# Mutating a minibinder against an archaeal adenylate kinase

The starting design was a 64-residue minibinder set against adenylate kinase from the TACK group of archaea.

Target sequence: MECRRIIVVTGSVGAGKTTLSRELARILQCRYINLGDYLISKGLTAGIDRRRKSIVVKEGNIMDELKKEDCLIIETIYPNLLSGISPDLVIVLKCDPEELYRRLKDRYDAEKIIENVEADVIDTFTIESINTFGDDKIMEIDTTNTTLEDEVKLVLSALNGSVKLPIFLNRGLDIYIKLNSIRRMLLGHS

Starting binder sequence: MIRLVLPFKDDQESLTKALFYVLNLFLEKYDDPEEAFRAYREELRKPGGITFEDGKLVIDLDEI

Predicted complex (target, then binder):
């Protein structure tokens, strides 16, 4: 691997990935990549799942396309697409179900909102990240009530060794209860 | 130790559905649902417990 620093930012739609990723790229002088947009622009997609508003990736050489970059901030909702890289940090953004609902409600239909809240609650992004990269570089950040400045400070403290990885949030059963309330509201009853 | 072999695609939506199935197994095992939720998260954070084989999602669980 020729790239000196790789930071992956993942998490649900609406969790704040783009805002944090762009600021980190600016501060650290790294190239910002939205992985979905990158794959499309390079012709590395096999298709588009229009119902899920997602892409189907060709098997292949994502790292061959990225190997000469000095520093990368890669934003993705599909961390498994980066299998084979060894990131220095994997940031998993999480958001309280009620706040995530508020962020998504004017952009998506009920099914899509529920999919994103479910994936956040059940830790889909964290578990996918661990299975792709291992557990030793994971940092979960709750974006519900944080400022961008606070999030950046946390990230920089991980990069300079001031805090020990991995860092997992201690979210309780209340997020599952909130999910079920959102399901009832949007689907009637589940 | 339990091995779940689920006829799901290797995609994120299928993983999410499987994970809720696993959480329900923990909720059935534990009297305290808060403990079940904690135990679920601790178990699923272990590396190498989830694979995709022969068109099936495979989840290995030690704590159940």

All structures and outcomes here were model-based predictions, not experimental measurements.

The binder met the target mainly through two helices. Helix 1 ran from Q12, beside target I77 and Y78, through T16, L19, F20 and L23, which lay along target E118, I122, T124, I127 and Y176. Helix 2 placed F37 against target L173 and L44 against target I127, while its R41 and R45 hydrogen-bonded to the target loop around L169 to R171. Each step mutated the working design, the best up to that point, and was compared with it.

## The two helices along target E118, I122 and I127

The first step, T16Q with L44M and R45D, was predicted to reduce affinity sharply. Binder Q16 added hydrogen bonds to target E118 and the E115 backbone, and M44 stayed against target I127. In helix 2, R45 had rested on target I130 and F168 and formed a salt bridge with E140. D45 gave that up and set a negative charge near target D123 and E140. Repulsion was a plausible cause, though not an isolated one.

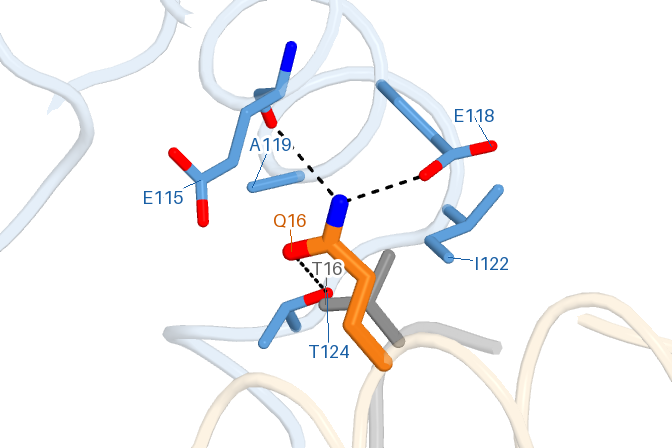
T16Q beside target E115, E118 and T124, with the old side chain gray, the new one orange and target residues blue. The close-ups each come from a single predicted structure, whose polar contacts are dashed; only those that persist from model to model count as bonds in the text.

Predicted affinity following F20I, L23H and L44F turned out lower. Binder I20 retained target E118 and I122 but no longer reached Y176 or L179. H23 and F44 kept their predecessors' partners, although H23 brought a polar ring against the hydrocarbon side chain of target I122. The loss could not be assigned to any one mutation.

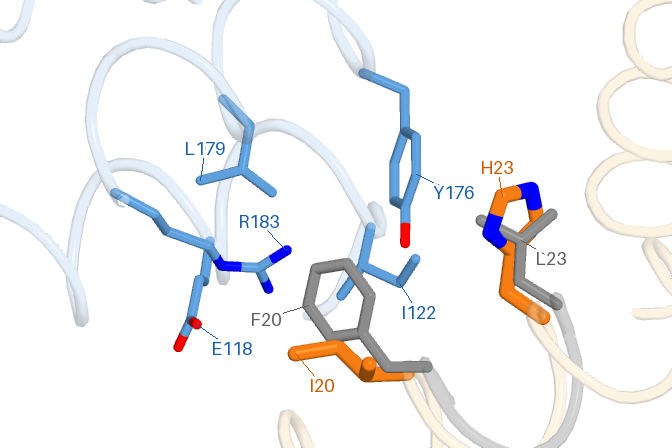
F20I and L23H with target E118, I122, Y176 and L179.

L23Y alone made the modelled binder hold the target less tightly. The tyrosine touched target I122 and Y176 as leucine had, while binder P33 lost contact with target L173. The larger ring may have shifted the start of helix 2, but the contacts gave no firm explanation.

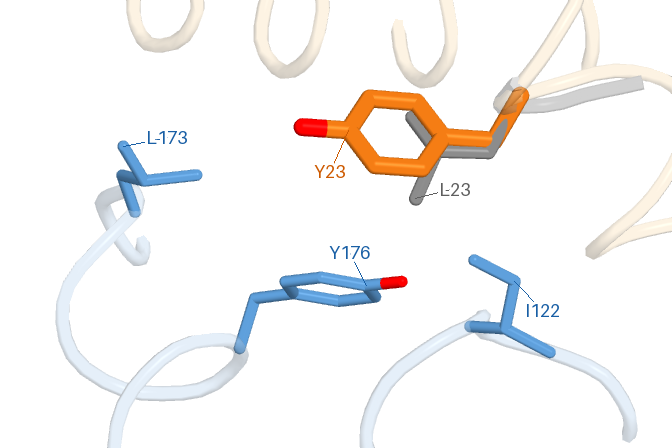
L23Y among target I122, L173 and Y176.

In silico, affinity declined with T16D. Aspartate preserved the hydrogen bond to target T124 but lost threonine's contact with E118, and binder Q12, a turn away, lost its hold on target I77, Y78 and E128. A carboxylate so near target E118 was probably unwelcome and may have displaced this end of helix 1.

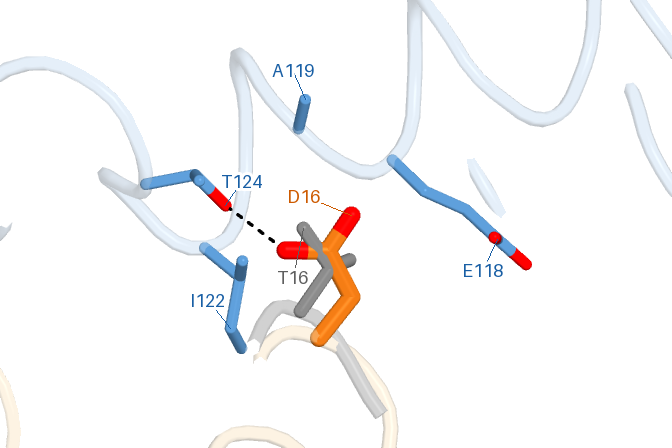
T16D near target E118 and T124.

The variant carrying T16I, L27Y and R45T fell far short of the working design in predicted binding. Binder I16 had no hydroxyl to bond with target T124, while Y27, further along helix 1, gained contact with target L173 and Y176. The short T45 kept only target I130, giving up F168, E140 and the L169 backbone. Both large losses so far had removed T16 and R45 together, so their shares could not be separated.

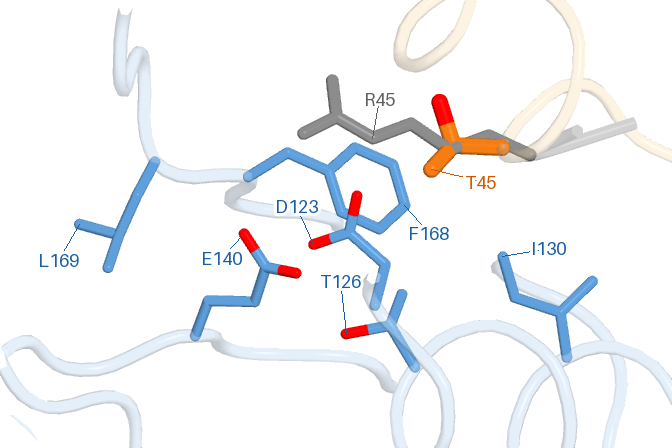
R45T with target I130, E140, F168 and L169.

Next came L44M on its own, and the predicted outcome was a gain of affinity. Methionine lay against target I127 just as leucine had, and binder R41 picked up a hydrogen bond to the target L169 backbone. The flexible, unbranched side chain may have let helix 2 settle more comfortably. L44M was carried forward. Its presence in the first step showed how companions could mask a useful mutation.

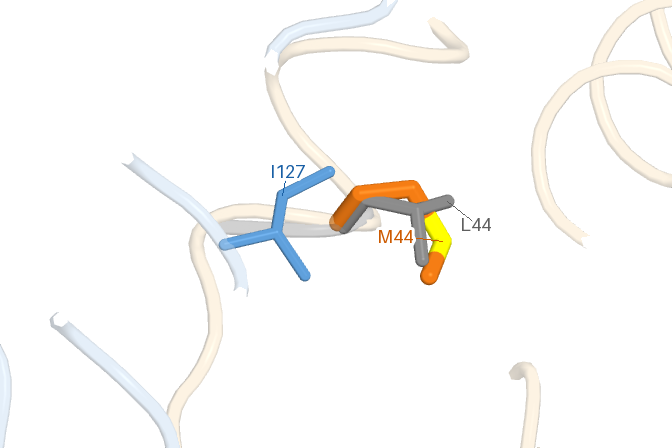
L44M against target I127.

## The target's 169–176 stretch and the flanking contacts

L15Y, F37W and K46F together were predicted to weaken binding. Binder Y15 added target I127, and F46, in the loop after helix 2, only grazed target I130, as lysine had. W37 extended phenylalanine's contacts to target V121 and Y176 and hydrogen-bonded to the R171 and G172 backbone. However, binder E34 and R45 lost their bonds to the same stretch of target backbone, so the bulky indole may have gained its contacts at its neighbors' expense.

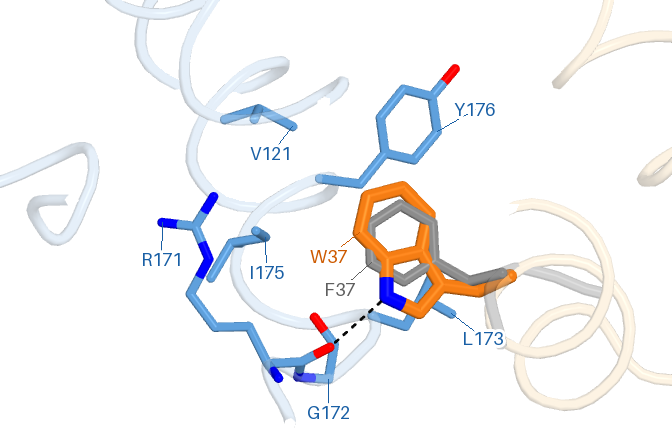
F37W with target V121, R171, G172, L173 and Y176.

Computed affinity after D11L, F20L and R41G came out much lower. Binder L11, just before helix 1, found target N80, while L20 fell short of target Y176 and L179. G41 abandoned arginine's salt bridge with target D123 and its bonds to the L169 and R171 backbone. Because glycine also tends to destabilize helices, R41G was the leading suspect, although it was never tried alone.

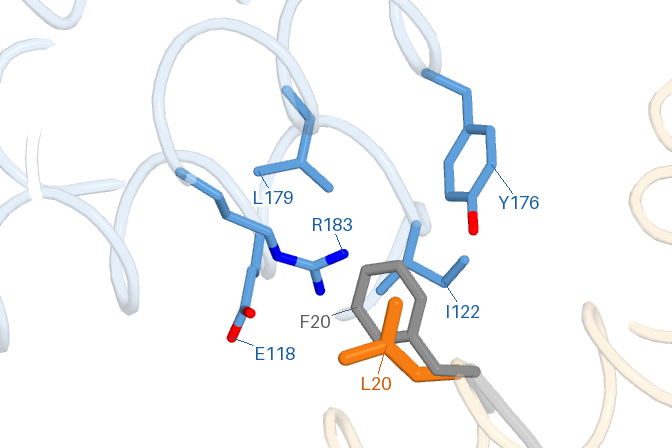
F20L with target E118, I122, Y176 and L179.

## Around target Y78, N80 and L173

Put simply, F8Y, D10G and Q12P made the binder grip more tightly in the model. In the loop before helix 1, neither F8 nor D10 had made lasting contact. Now the Y8 hydroxyl bonded to target N80, and G10 brushed target Y78. P12 exchanged glutamine's hydrogen bonds for nonpolar contact with target I77, Y78 and F125. Proline suits the start of a helix, and glycine may have eased the turn into it. All three joined the working design, with the credit undivided.

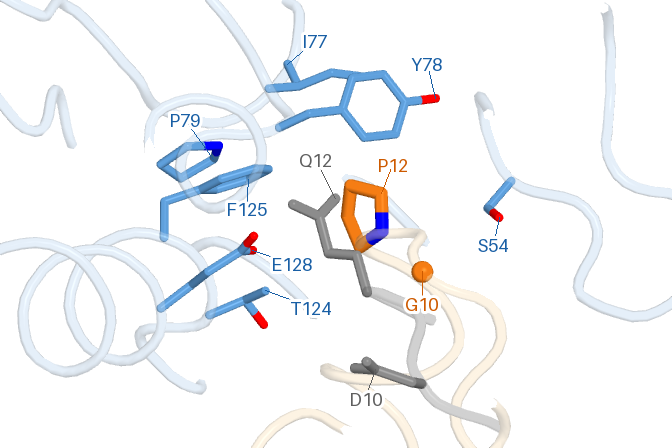
Q12P and D10G near target I77, Y78, F125 and E128.

With L27F, E34L and M44R, computed affinity dropped steeply. Binder F27 added target L173 to its contact with Y176, but L34 hardly reached L173 and lost glutamate's hydrogen bond to its backbone. R44 still lay on target I127, now bringing a charge to a nonpolar contact. Either helix 2 mutation could have been costly.

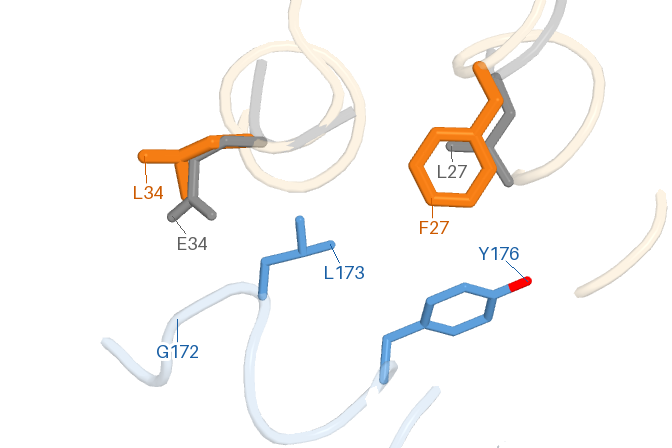
L27F and E34L beside target G172, L173 and Y176.

Predicted binding of the P12F, L23Y and F37I variant roughly paralleled the working design. Binder F12 left target Y78 but reached E115 and A119, Y23 kept leucine's partners, and the smaller I37 lost target G172 and I175. Since L23Y had been unfavorable alone in the starting design, something here may have offset it, perhaps room freed by I37. None of the three was kept.

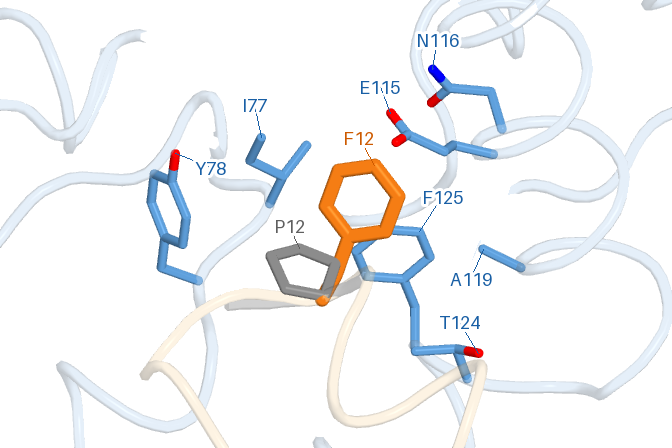
P12F with target I77, Y78, E115, A119 and F125.

## The binder's second strand and the face of helix 1

For F52V, the predicted outcome was essentially no change in affinity. On the binder's second strand, F52 had leaned against target E128 and N131, which valine did not reach. Binder G48 and G49 also lost backbone hydrogen bonds to target N131, while Y8 gained a bond to target E128. These edge contacts appeared dispensable or easily replaced, and F52 stayed.

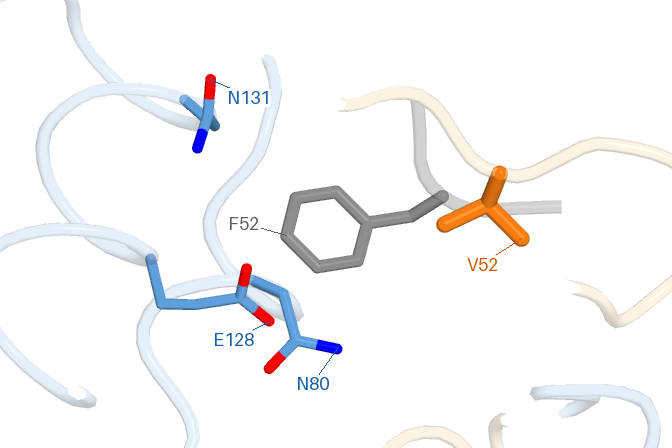
F52V near target N80, E128 and N131.

L19A was predicted to reduce affinity. In the middle of helix 1, leucine had spanned target I122, T124 and I127, whereas alanine touched only I122. Binder L15 reached over to target I127, evidently without making up the difference. This single mutation suggested that the patch needed a sizeable hydrophobic side chain to cover it.

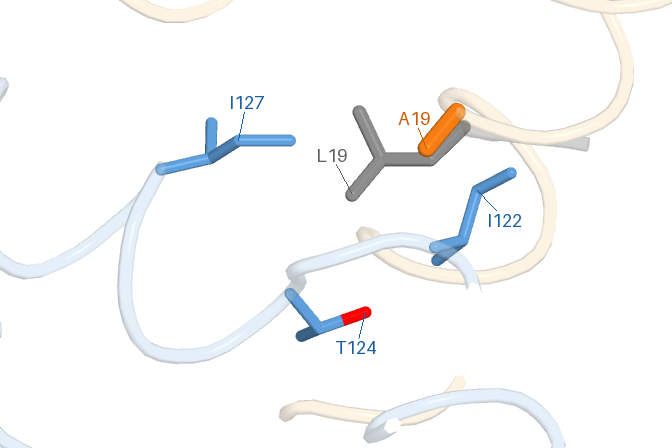
L19A over target I122, T124 and I127.

Modelled affinity following F20N was about unchanged. Asparagine kept target I122, lost E118, Y176 and L179, and formed a hydrogen bond with target R183, which may have compensated. The aromatic ring was therefore not essential, casting doubt on F20I and F20L as the causes of the earlier losses. The working design retained F20.

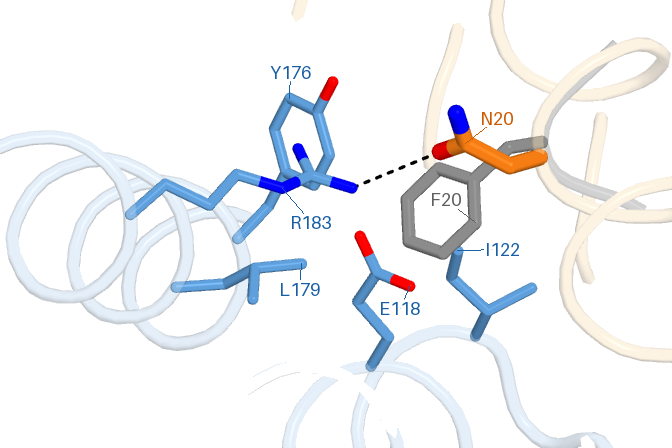
F20N with target I122, Y176, L179 and R183.

L15M left the binder holding on about as before, according to the prediction. Methionine lay against target T124 and E128 just as leucine did, and hydrogen bonds elsewhere were both gained and lost. The position seemed to accept either of these similarly sized nonpolar side chains, and the mutation was not adopted.

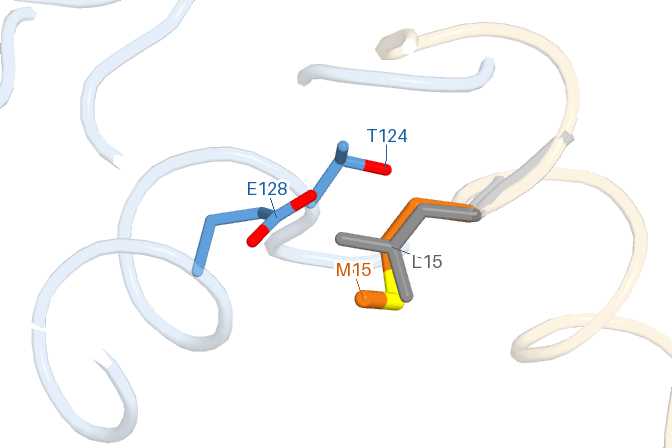
L15M against target T124 and E128.

## The hydrophobic center and its rim

In silico, L23G with F37D and M44T lowered affinity. Binder G23 had no side chain to offer target I122 and Y176. D37 hydrogen-bonded to target Y176 but lost G172 and I175, and it put a charge beside L173. T44 stayed on target I127, while binder F20 and L27 both lost target Y176. Thinning the hydrophobic center was a likely reason, with no single mutation isolated.

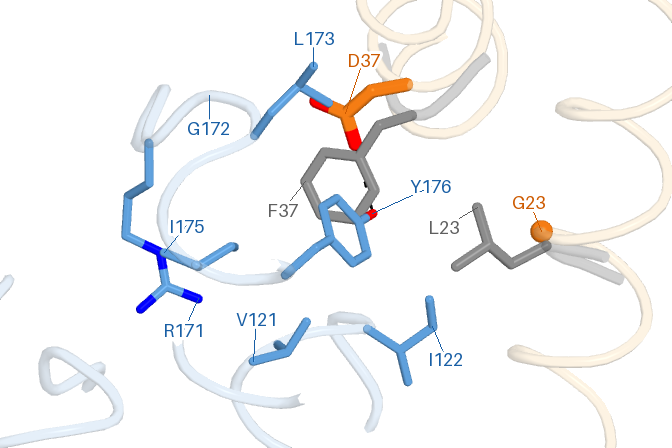
F37D and L23G with target I122, G172, L173, I175 and Y176.

The E13T variant matched the working design in expected binding. Near the start of helix 1, threonine kept the contact with target E115 and removed a negative charge close to target E111 and E115. That repulsion had apparently cost little, perhaps because water screened it, and E13 remained.

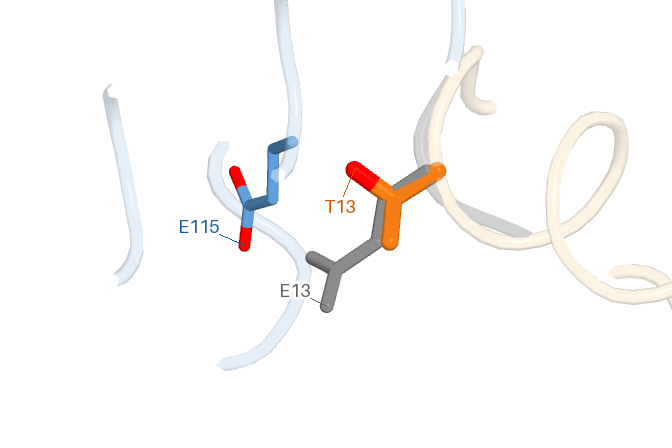
E13T beside target E115.

N24D, E43D and I50V were tried together, and the predicted outcome was a loss of affinity. Binder residue 24 only skimmed target Y176 in either form, and residue 43 made no lasting contact. On the second strand, V50 touched target I127 instead of N131, and the backbone bonds from binder residues 48 to 50 to target N131 disappeared. Some of those had been lost without penalty before, so the contacts explained this poorly. Aspartate's weak preference for helices may have contributed.

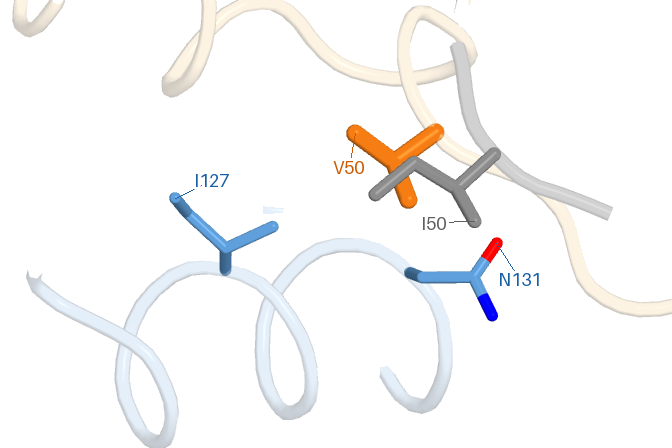
I50V near target I127 and N131.

## What the target favored

The best design combined F8Y, D10G, Q12P and L44M. It was predicted to bind better than the starting design, and its interface was modelled with confidence.

Final binder sequence: MIRLVLPYKGDPESLTKALFYVLNLFLEKYDDPEEAFRAYREEMRKPGGITFEDGKLVIDLDEI

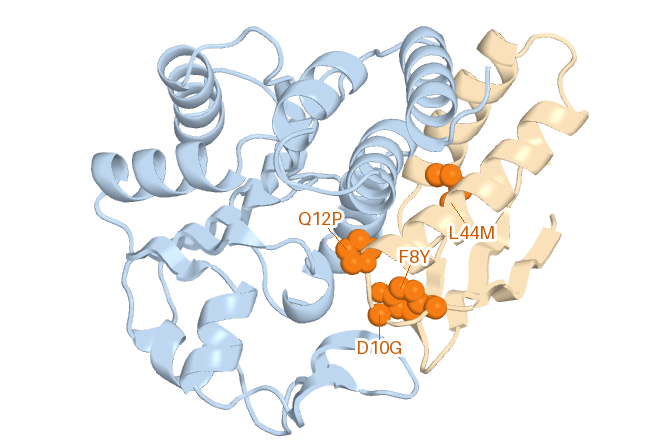
The final complex, with the target pale blue, the binder pale orange and side chains differing from the start as orange spheres.

The predictions favored a hydrophobic center fitted to target I122, I127, L173 and Y176. On the binder, that meant a leucine-sized side chain at 19, leucine at 23, methionine at 44, and phenylalanine or possibly isoleucine at 37. Position 16 was best left as a small, neutral threonine bonding to target T124. The favored approach to target I77, Y78, N80 and F125 was Y8, G10 and P12, taken as a set.

Binder E34, R41 and R45 supplied hydrogen bonds to the target backbone between L169 and L173. Every variant replacing one of them was predicted to bind far worse, though always with other mutations present. Binder positions 13, 15, 20 and 52 each tolerated a substitution.

The predictions argued against aspartate at binder position 16 and shrinking L19. More tentatively, they disfavored acid at 45 near target D123 and E140, charge at 37 or 44, and glycine within the helices. Larger rings that merely added contacts brought no predicted gain in the combinations tried.